# Shaping an antibody interface against a PRC-barrel protein

The starting design is an antibody Fv that sits mainly against the C-terminal part of its target, a bacterial PRC-barrel domain-containing protein.

Target sequence: MRISDLREKEVINCRDCKRLGYVCDIEFDICTGCITHIIVPGPCKIFGILGRDQEYVISCCHIKQIGPDIILVDVDAEKCLVKCE

Starting design: VH: EVHLVESGGGLVQPGRSLRLSCAASGFTDDIYRYHWVRQAPGKGLEWVSDIRGDGGSTGYADSVKGRFTVSRDNAKNSLYLQMNSLRGEDTAIYYCAKREQIPGSPGVRVMAVWGQGTTVTVSS VL: DIQMTQSPILLSASVGDRVTITCRASQSINNELNWYQQRTNGSPRLLIYAASNLQSGVPSRFSGSGSGTDFTLTINSLQPDDEADYYCQQDYSTSSVTFGAGTRLEIK

Folding the sequences together gives this model.
Amino acid sequence: MRISDLREKEVINCRDCKRLGYVCDIEFDICTGCITHIIVPGPCKIFGILGRDQEYVISCCHIKQIGPDIILVDVDAEKCLVKCE
Amino acid sequence: EVHLVESGGGLVQPGRSLRLSCAASGFTDDIYRYHWVRQAPGKGLEWVSDIRGDGGSTGYADSVKGRFTVSRDNAKNSLYLQMNSLRGEDTAIYYCAKREQIPGSPGVRVMAVWGQGTTVTVSS
Amino acid sequence: DIQMTQSPILLSASVGDRVTITCRASQSINNELNWYQQRTNGSPRLLIYAASNLQSGVPSRFSGSGSGTDFTLTINSLQPDDEADYYCQQDYSTSSVTFGAGTRLEIK
Repeated sequence: MRISDLREKEVINCRDCKRLGYVCDIEFDICTGCITHIIVPGPCKIFGILGRDQEYVISCCHIKQIGPDIILVDVDAEKCLVKCE
Repeated sequence: EVHLVESGGGLVQPGRSLRLSCAASGFTDDIYRYHWVRQAPGKGLEWVSDIRGDGGSTGYADSVKGRFTVSRDNAKNSLYLQMNSLRGEDTAIYYCAKREQIPGSPGVRVMAVWGQGTTVTVSS
Repeated sequence: DIQMTQSPILLSASVGDRVTITCRASQSINNELNWYQQRTNGSPRLLIYAASNLQSGVPSRFSGSGSGTDFTLTINSLQPDDEADYYCQQDYSTSSVTFGAGTRLEIK
């Protein structure tokens, strides 16, 4: 599986039954080579005029299933929101 | 570094109202939640209410729904708890707590900052 | 609602002892459980987050373990300053926060 394949998958949160969006990036530990988090763009914050300034950072420990078209997670989505730097 | 100071506690008769305040000092982020947690004399901790730092959502324990309203004034860095129709079982120390992101652990938020509490006594 | 059952309610131990406190959730909460300490006349203090991670400034004699429904707080080599009430708290629910009823730890 390539990182580009992940970007074609929609992240669905089973805890609140919401679609969080598509994977845009990952975090990984370069020493171990293990993916630690998946990144999904967050909602627009400033009147919807400009791009997003938040993202969902979701630990791989909370991934329940990776299917062909979806990634199923079990998180509190609000707690996963982080400001983009 | 964030410090929280609660105020507004006191003695009040059943059926009356009281407004608690929680003043936050230091830098605050508008997306982290603030919580009210109370502790009746000799009892454990009971979550009461929370609010997102930007005011975007609120939550309430079933025991206080419809009677208590949480709000935030970002200009004053203050959190409020309006307590209406007070009952004897509302007698407690009321703590304010704030979630903080754990450094180096994005997406992990914990109630790491607590105030000293303010005492509410509901008695005839 | 997620119920948190904490045991024991009261624990008496001596300095140097290893003590454990358990917490059971009424449904799986993954690793989303926190532990707090509250000394007499003090505010709650976060000890452990996400079941097993030590909060900054907390002594290493504290540790947490568990996932799913069963969780344990362990204090190795008990110190006098560890006399306190201890609470678990589930962090899984998006609509509420629930604490265990607490464990009072007394030092003999």

All structures and outcomes here are computed predictions, so real binding may differ. Numbering runs sequentially along each chain. Binder residues are marked VH or VL, and unmarked residues belong to the target.

Two neighbouring charges on a target helix lie at the centre: Glu78 forms salt bridges with VH Arg33 and VH Arg52, and Lys79 with VL Asp91. The VL loops also reach Arg15, Asp74 and Asp76, while VH Pro106 rests on Val57. Each mutant is compared with the reference, the best design so far.

## The loops around Glu78 and Lys79

What happens when VH D29R is paired with VH S57N? VH Asp29 has no consistent target contact, and VH Ser57 only grazes Glu78. The mutant ranks far worse and is dropped. It cannot be placed reliably on the target, so contacts do not explain the result or single out either mutation.

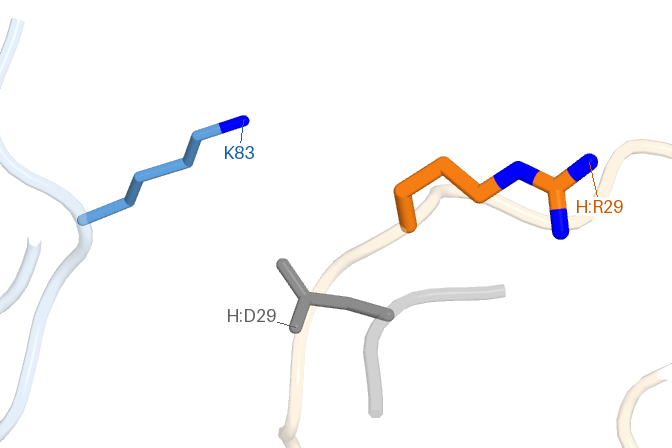
VH D29R is shown with target Lys83, with the old side chain gray, the new one orange and the target blue. The close-ups each come from a single predicted structure, whose polar contacts are dashed; only those that persist from model to model count as bonds in the text.

How do VH S105R and VH R109Q fare together? VH Ser105 has no settled partner, while VH Arg109 lies against Lys79 and hydrogen-bonds to the backbone of Glu78 and Leu81. The pair is predicted to improve binding and is kept. VH Arg105 also lacks a partner, and VH Gln109 bonds to the backbone of Glu78 and Lys79. A neutral amide may suit the positive Lys79 better than arginine does, though neither mutation is tested alone.

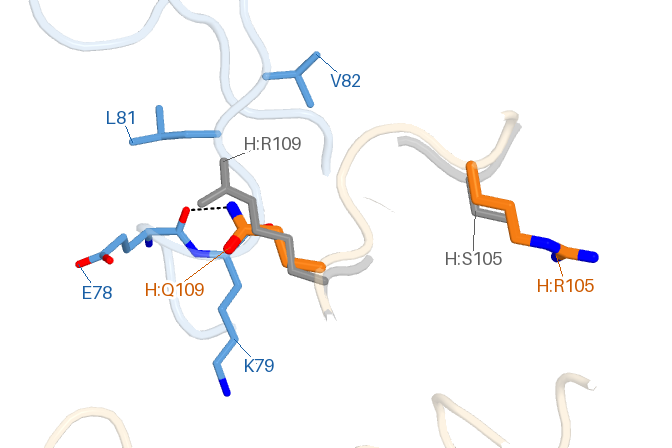
VH R109Q and VH S105R are shown with target Glu78, Lys79, Leu81 and Val82.

What does removing a methyl group through VL T94S do? The threonine rests against Asp76. This mutant comes out ahead in the prediction and becomes the reference. VL Ser94 hydrogen-bonds to Asp76 and Glu78 and touches Lys79, while VL Ser93 gains a bond to Asp76 and VL Tyr92 one to Arg15. The smaller side chain probably lets the loop settle against the acidic patch.

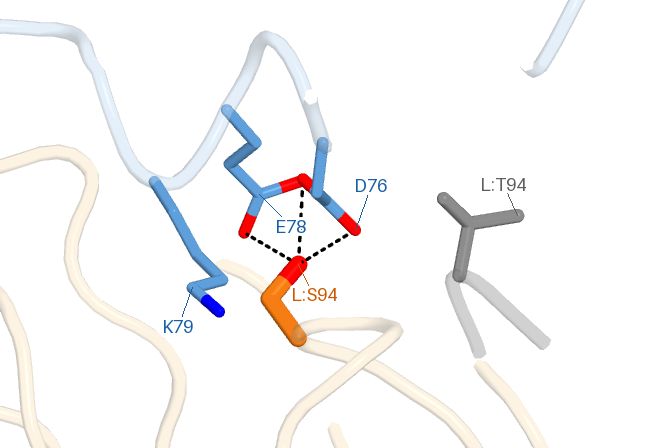
VL T94S is shown with target Asp76, Glu78 and Lys79, with the old binder laid onto the new pose.

## The flanks at Arg15 and Leu81

What follows from two leucine substitutions, VH Y32L and VL Y92L? VH Tyr32 brushes Leu81, and VL Tyr92 both lies against Arg15 and hydrogen-bonds to it. The predicted effect is negative, so both tyrosines stay. VH Leu32 makes no lasting contact, and VL Leu92 keeps the packing and backbone bond to Arg15 but lacks the side-chain bond. Losing either ring could be responsible.

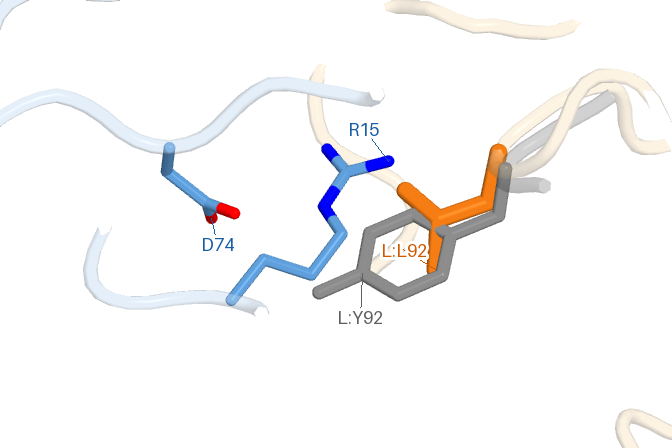
VL Y92L is shown with target Arg15 and Asp74.

How does the interface respond to VH Q101E? The glutamine lightly touches Leu81 and Val82. The mutant is expected to be a much weaker binder and is set aside. VH Glu101 only skims Val82, and the bonds from VL Ser93 to Asp76 and VL Ser94 to Glu78 disappear, although VH Asp29 gains a salt bridge to Lys83. An unpaired charge beside hydrophobic residues may be costly.

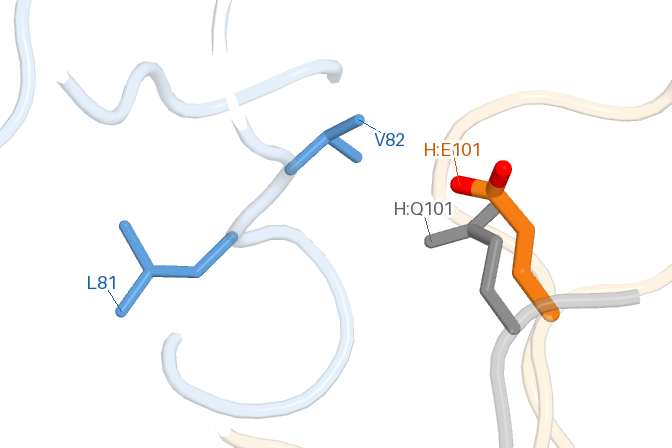
VH Q101E is shown with target Leu81 and Val82.

What about shortening an acid with VL E32D? In the reference, VL Glu32 forms salt bridges with both Arg15 and Lys79. The mutant ranks worse, and glutamate stays. Aspartate reaches only Lys79, and VL Tyr92 loses its side-chain bond to Arg15, suggesting that reach matters in this setting.

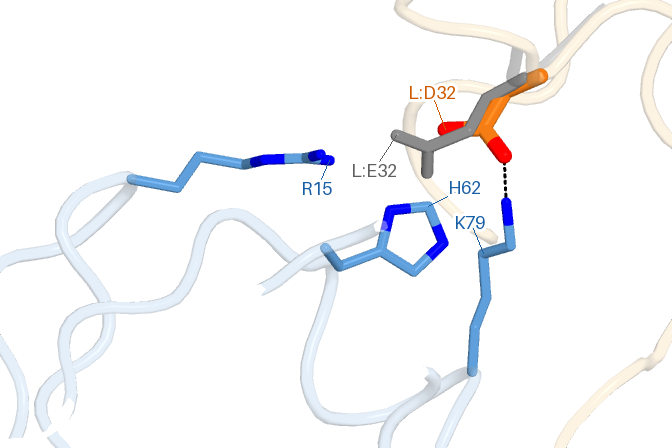
VL E32D is shown with target Arg15, His62 and Lys79.

## The charged centre and its neighbours

What comes of combining VH R33E with VL N30L? VH Arg33 pairs with Glu78, and VL Asn30 hydrogen-bonds to Asp74. The mutant falls far behind in the prediction and is discarded. No dependable binding arrangement emerges. Repulsion between VH Glu33 and Glu78 is a plausible cause, but the leucine's share is unknown.

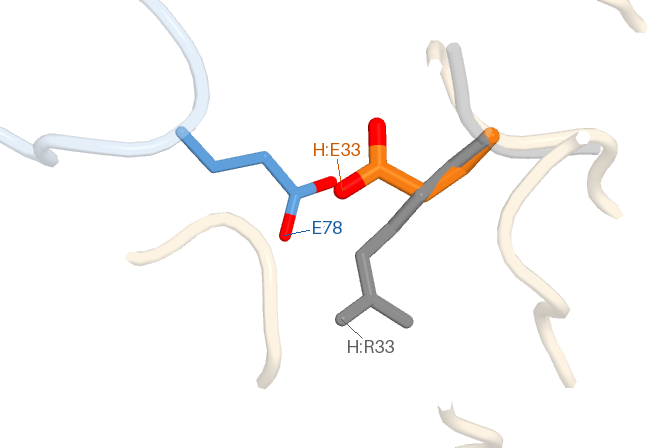
VH R33E is shown with target Glu78, with the mutant laid onto the earlier design's pose.

How does VL D91Y affect the centre? The aspartate holds Lys79 through a salt bridge and a backbone hydrogen bond. The mutation is predicted to impair binding severely and is not kept. The mutant's position on the target is uncertain, but tyrosine removes the charge and may crowd the site.

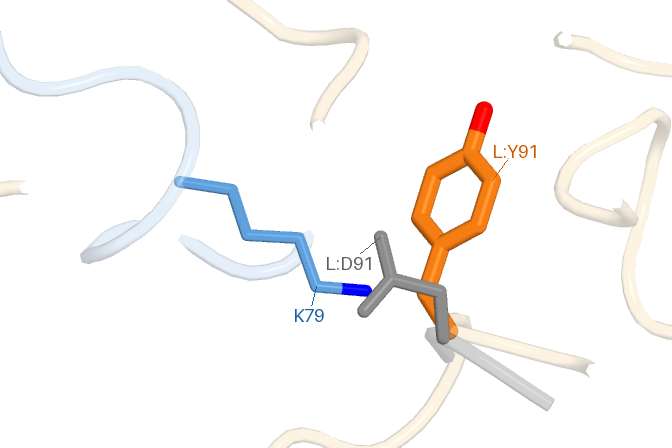
VL D91Y is shown with target Lys79.

And what does a small residue do there, in VL D91S? The same aspartate, paired with Lys79, is replaced. This mutant ranks worse, so aspartate remains. Serine preserves the backbone bond, but Lys79 loses its salt bridges to both VL 91 and VL Glu32. Together, the two substitutions suggest that the charge matters and that bulk adds a further penalty.

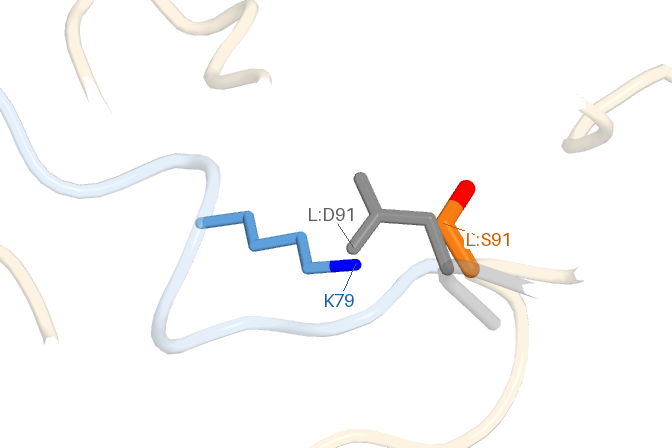
VL D91S is shown with target Lys79.

What does VL Y92L do by itself? The tyrosine lies against Arg15 and bonds to it through backbone and side chain. A weaker binder is expected, and the reference stands. Leucine again lacks the side-chain bond, and VL Asn30 loses its bond to Asp74. A flat ring may fit against arginine better than a branched chain does.

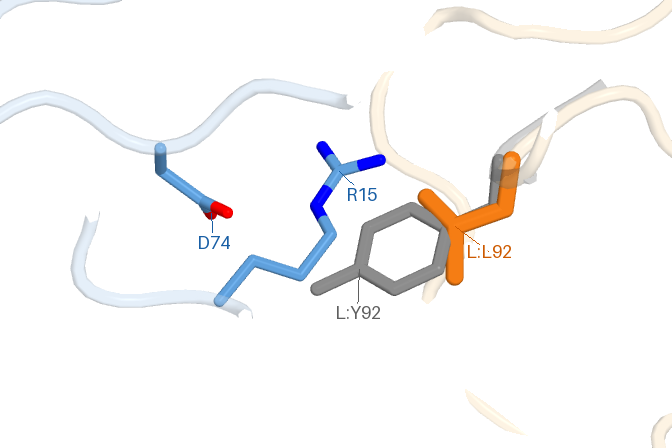
VL Y92L is shown with target Arg15 and Asp74.

What is the effect of VH Q109Y? The glutamine bonds to the Glu78 backbone and leans on Lys79. The predicted effect is strongly negative, so glutamine stays. With no trustworthy placement, new contacts cannot be read, but a rigid ring probably fits poorly so close to the helix.

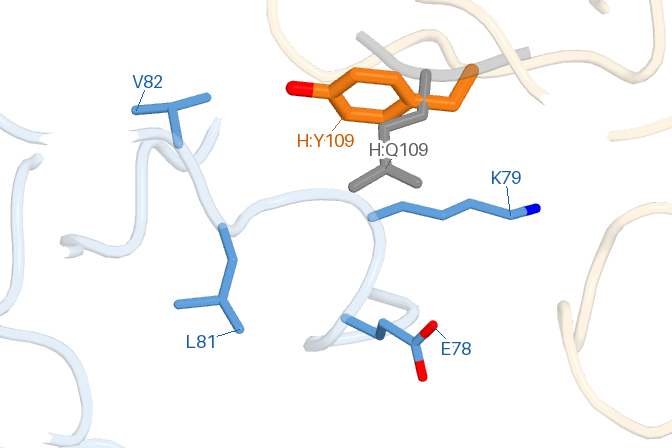
VH Q109Y is shown with target Glu78, Lys79, Leu81 and Val82.

## The rims near His62, Asp74 and Lys83

How do VH I31D and VL N30I act together? VH Ile31 touches Gln54 and Leu81, and VL Asn30 hydrogen-bonds to Asp74. The mutant ranks better, and both mutations are carried forward. VH Asp31 has no stable contact, whereas VL Ile30 nestles against His62 and Asp74. VL Glu32 gains a bond to His62 and the VL Tyr92 side chain switches its bond from Arg15 to Asp74, while other bonds to Asp76 and Glu78 are lost. The new packing may outweigh those losses, but neither mutation can be credited alone.

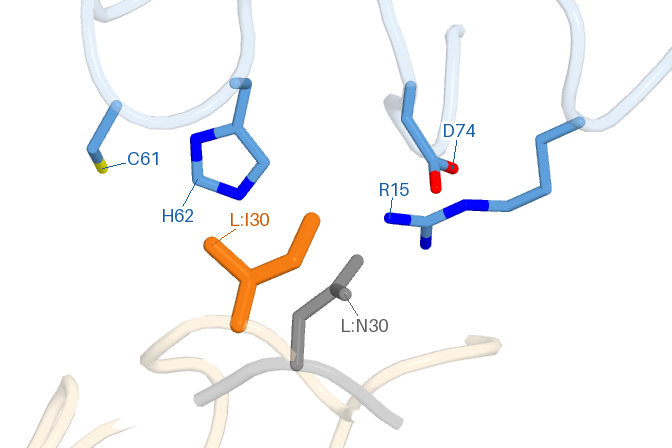
VL N30I is shown with target Arg15, Cys61, His62 and Asp74.

What does a large ring do in VH D29W? By now, VH Asp29 has a salt bridge to target Arg52 and a backbone bond to Lys83. Predicted binding is essentially unchanged, and the reference is retained. Tryptophan merely brushes Lys45 and Lys83, while VL residues 92 to 94 regain hydrogen bonds, perhaps offsetting the loss.

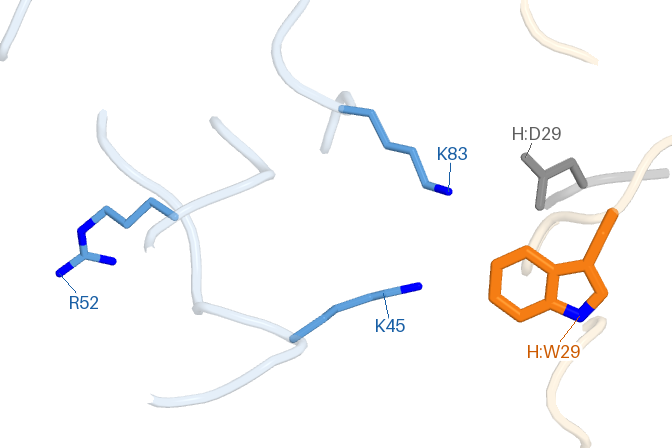
VH D29W is shown with target Lys45, Arg52 and Lys83.

What happens when VL E32D accompanies VL Y92F? The glutamate contacts Arg15 and His62, and the tyrosine contacts Arg15 and hydrogen-bonds to Asp74. This mutant is expected to be a stronger binder and becomes the reference. VL Asp32 bonds to His62 and pairs with Lys79, while VL Phe92 keeps Arg15 and releases Asp74. Across the interface, VH Gln101 gains a bond to the Lys83 backbone, and VH Gly104 one to Glu85. Since VL E32D alone ranks worse in an earlier reference, its effect may depend on its neighbours or be outweighed here.

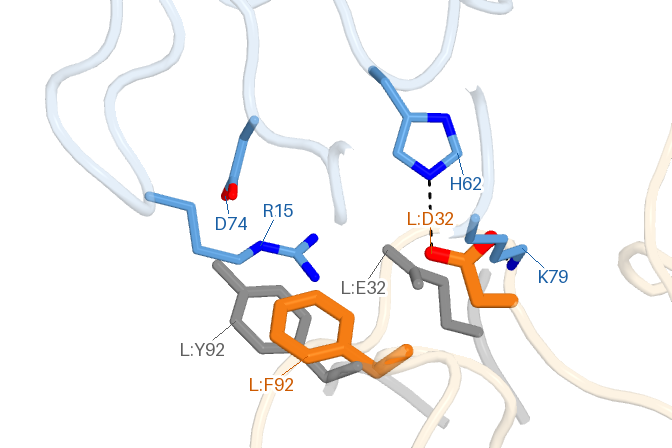
VL Y92F and VL E32D are shown with target Arg15, His62, Asp74 and Lys79.

What does restoring the hydroxyl through VL F92Y do? The phenylalanine lies against Arg15 and bonds to it through the backbone. The mutant comes out behind in the prediction, so phenylalanine stays. Tyrosine recovers the bond to Asp74, but VH Gln101, VH Gly104 and VH Pro106 lose their contacts with Lys83, Glu85 and Glu27, respectively. One local bond may shift the Fv at the expense of distant contacts.

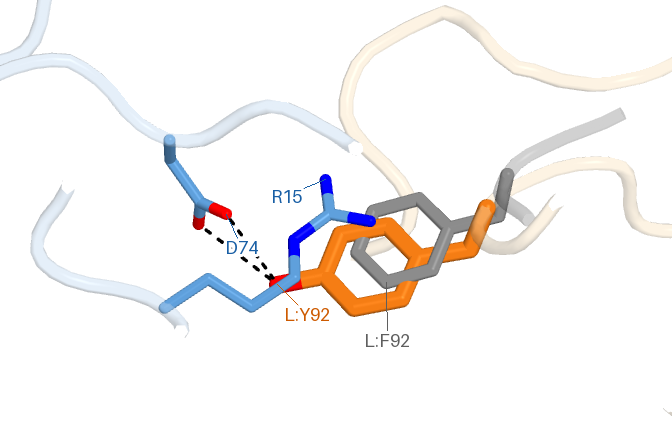
VL F92Y is shown with target Arg15 and Asp74.

## The whole interface

The best design carries I31D, S105R and R109Q in VH, and N30I, E32D, Y92F and T94S in VL. It ranks far better than the start, and its interface is predicted with confidence.

Final design: VH: EVHLVESGGGLVQPGRSLRLSCAASGFTDDDYRYHWVRQAPGKGLEWVSDIRGDGGSTGYADSVKGRFTVSRDNAKNSLYLQMNSLRGEDTAIYYCAKREQIPGRPGVQVMAVWGQGTTVTVSS VL: DIQMTQSPILLSASVGDRVTITCRASQSIINDLNWYQQRTNGSPRLLIYAASNLQSGVPSRFSGSGSGTDFTLTINSLQPDDEADYYCQQDFSSSSVTFGAGTRLEIK

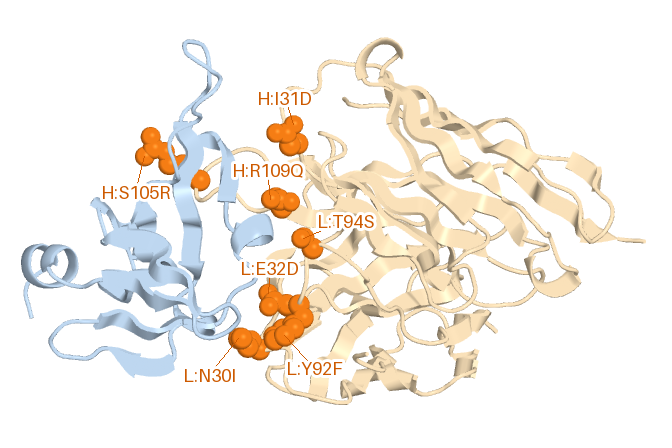
The final complex is shown with the target pale blue, the binder pale orange and side chains that differ from the start as orange spheres.

The predictions favor complementary charges at the target helix: VH Arg33 and VH Arg52 for Glu78, and VL Asp91, joined by an acid at VL 32, for Lys79. Beside them, they favor glutamine at VH 109 to bond with the target backbone, and a small serine at VL 94 near Asp76. Arg15 appears to prefer an aromatic ring at VL 92, with phenylalanine ahead of tyrosine in the final setting. VL Ile30 and VH Pro106 supply nonpolar packing at the rims, though their individual worth is untested.

The predictions argue against bulky rings at VL 91 or VH 109, removing the charge at VL 91, and placing an acid at VH 101 or, less certainly, at VH 33.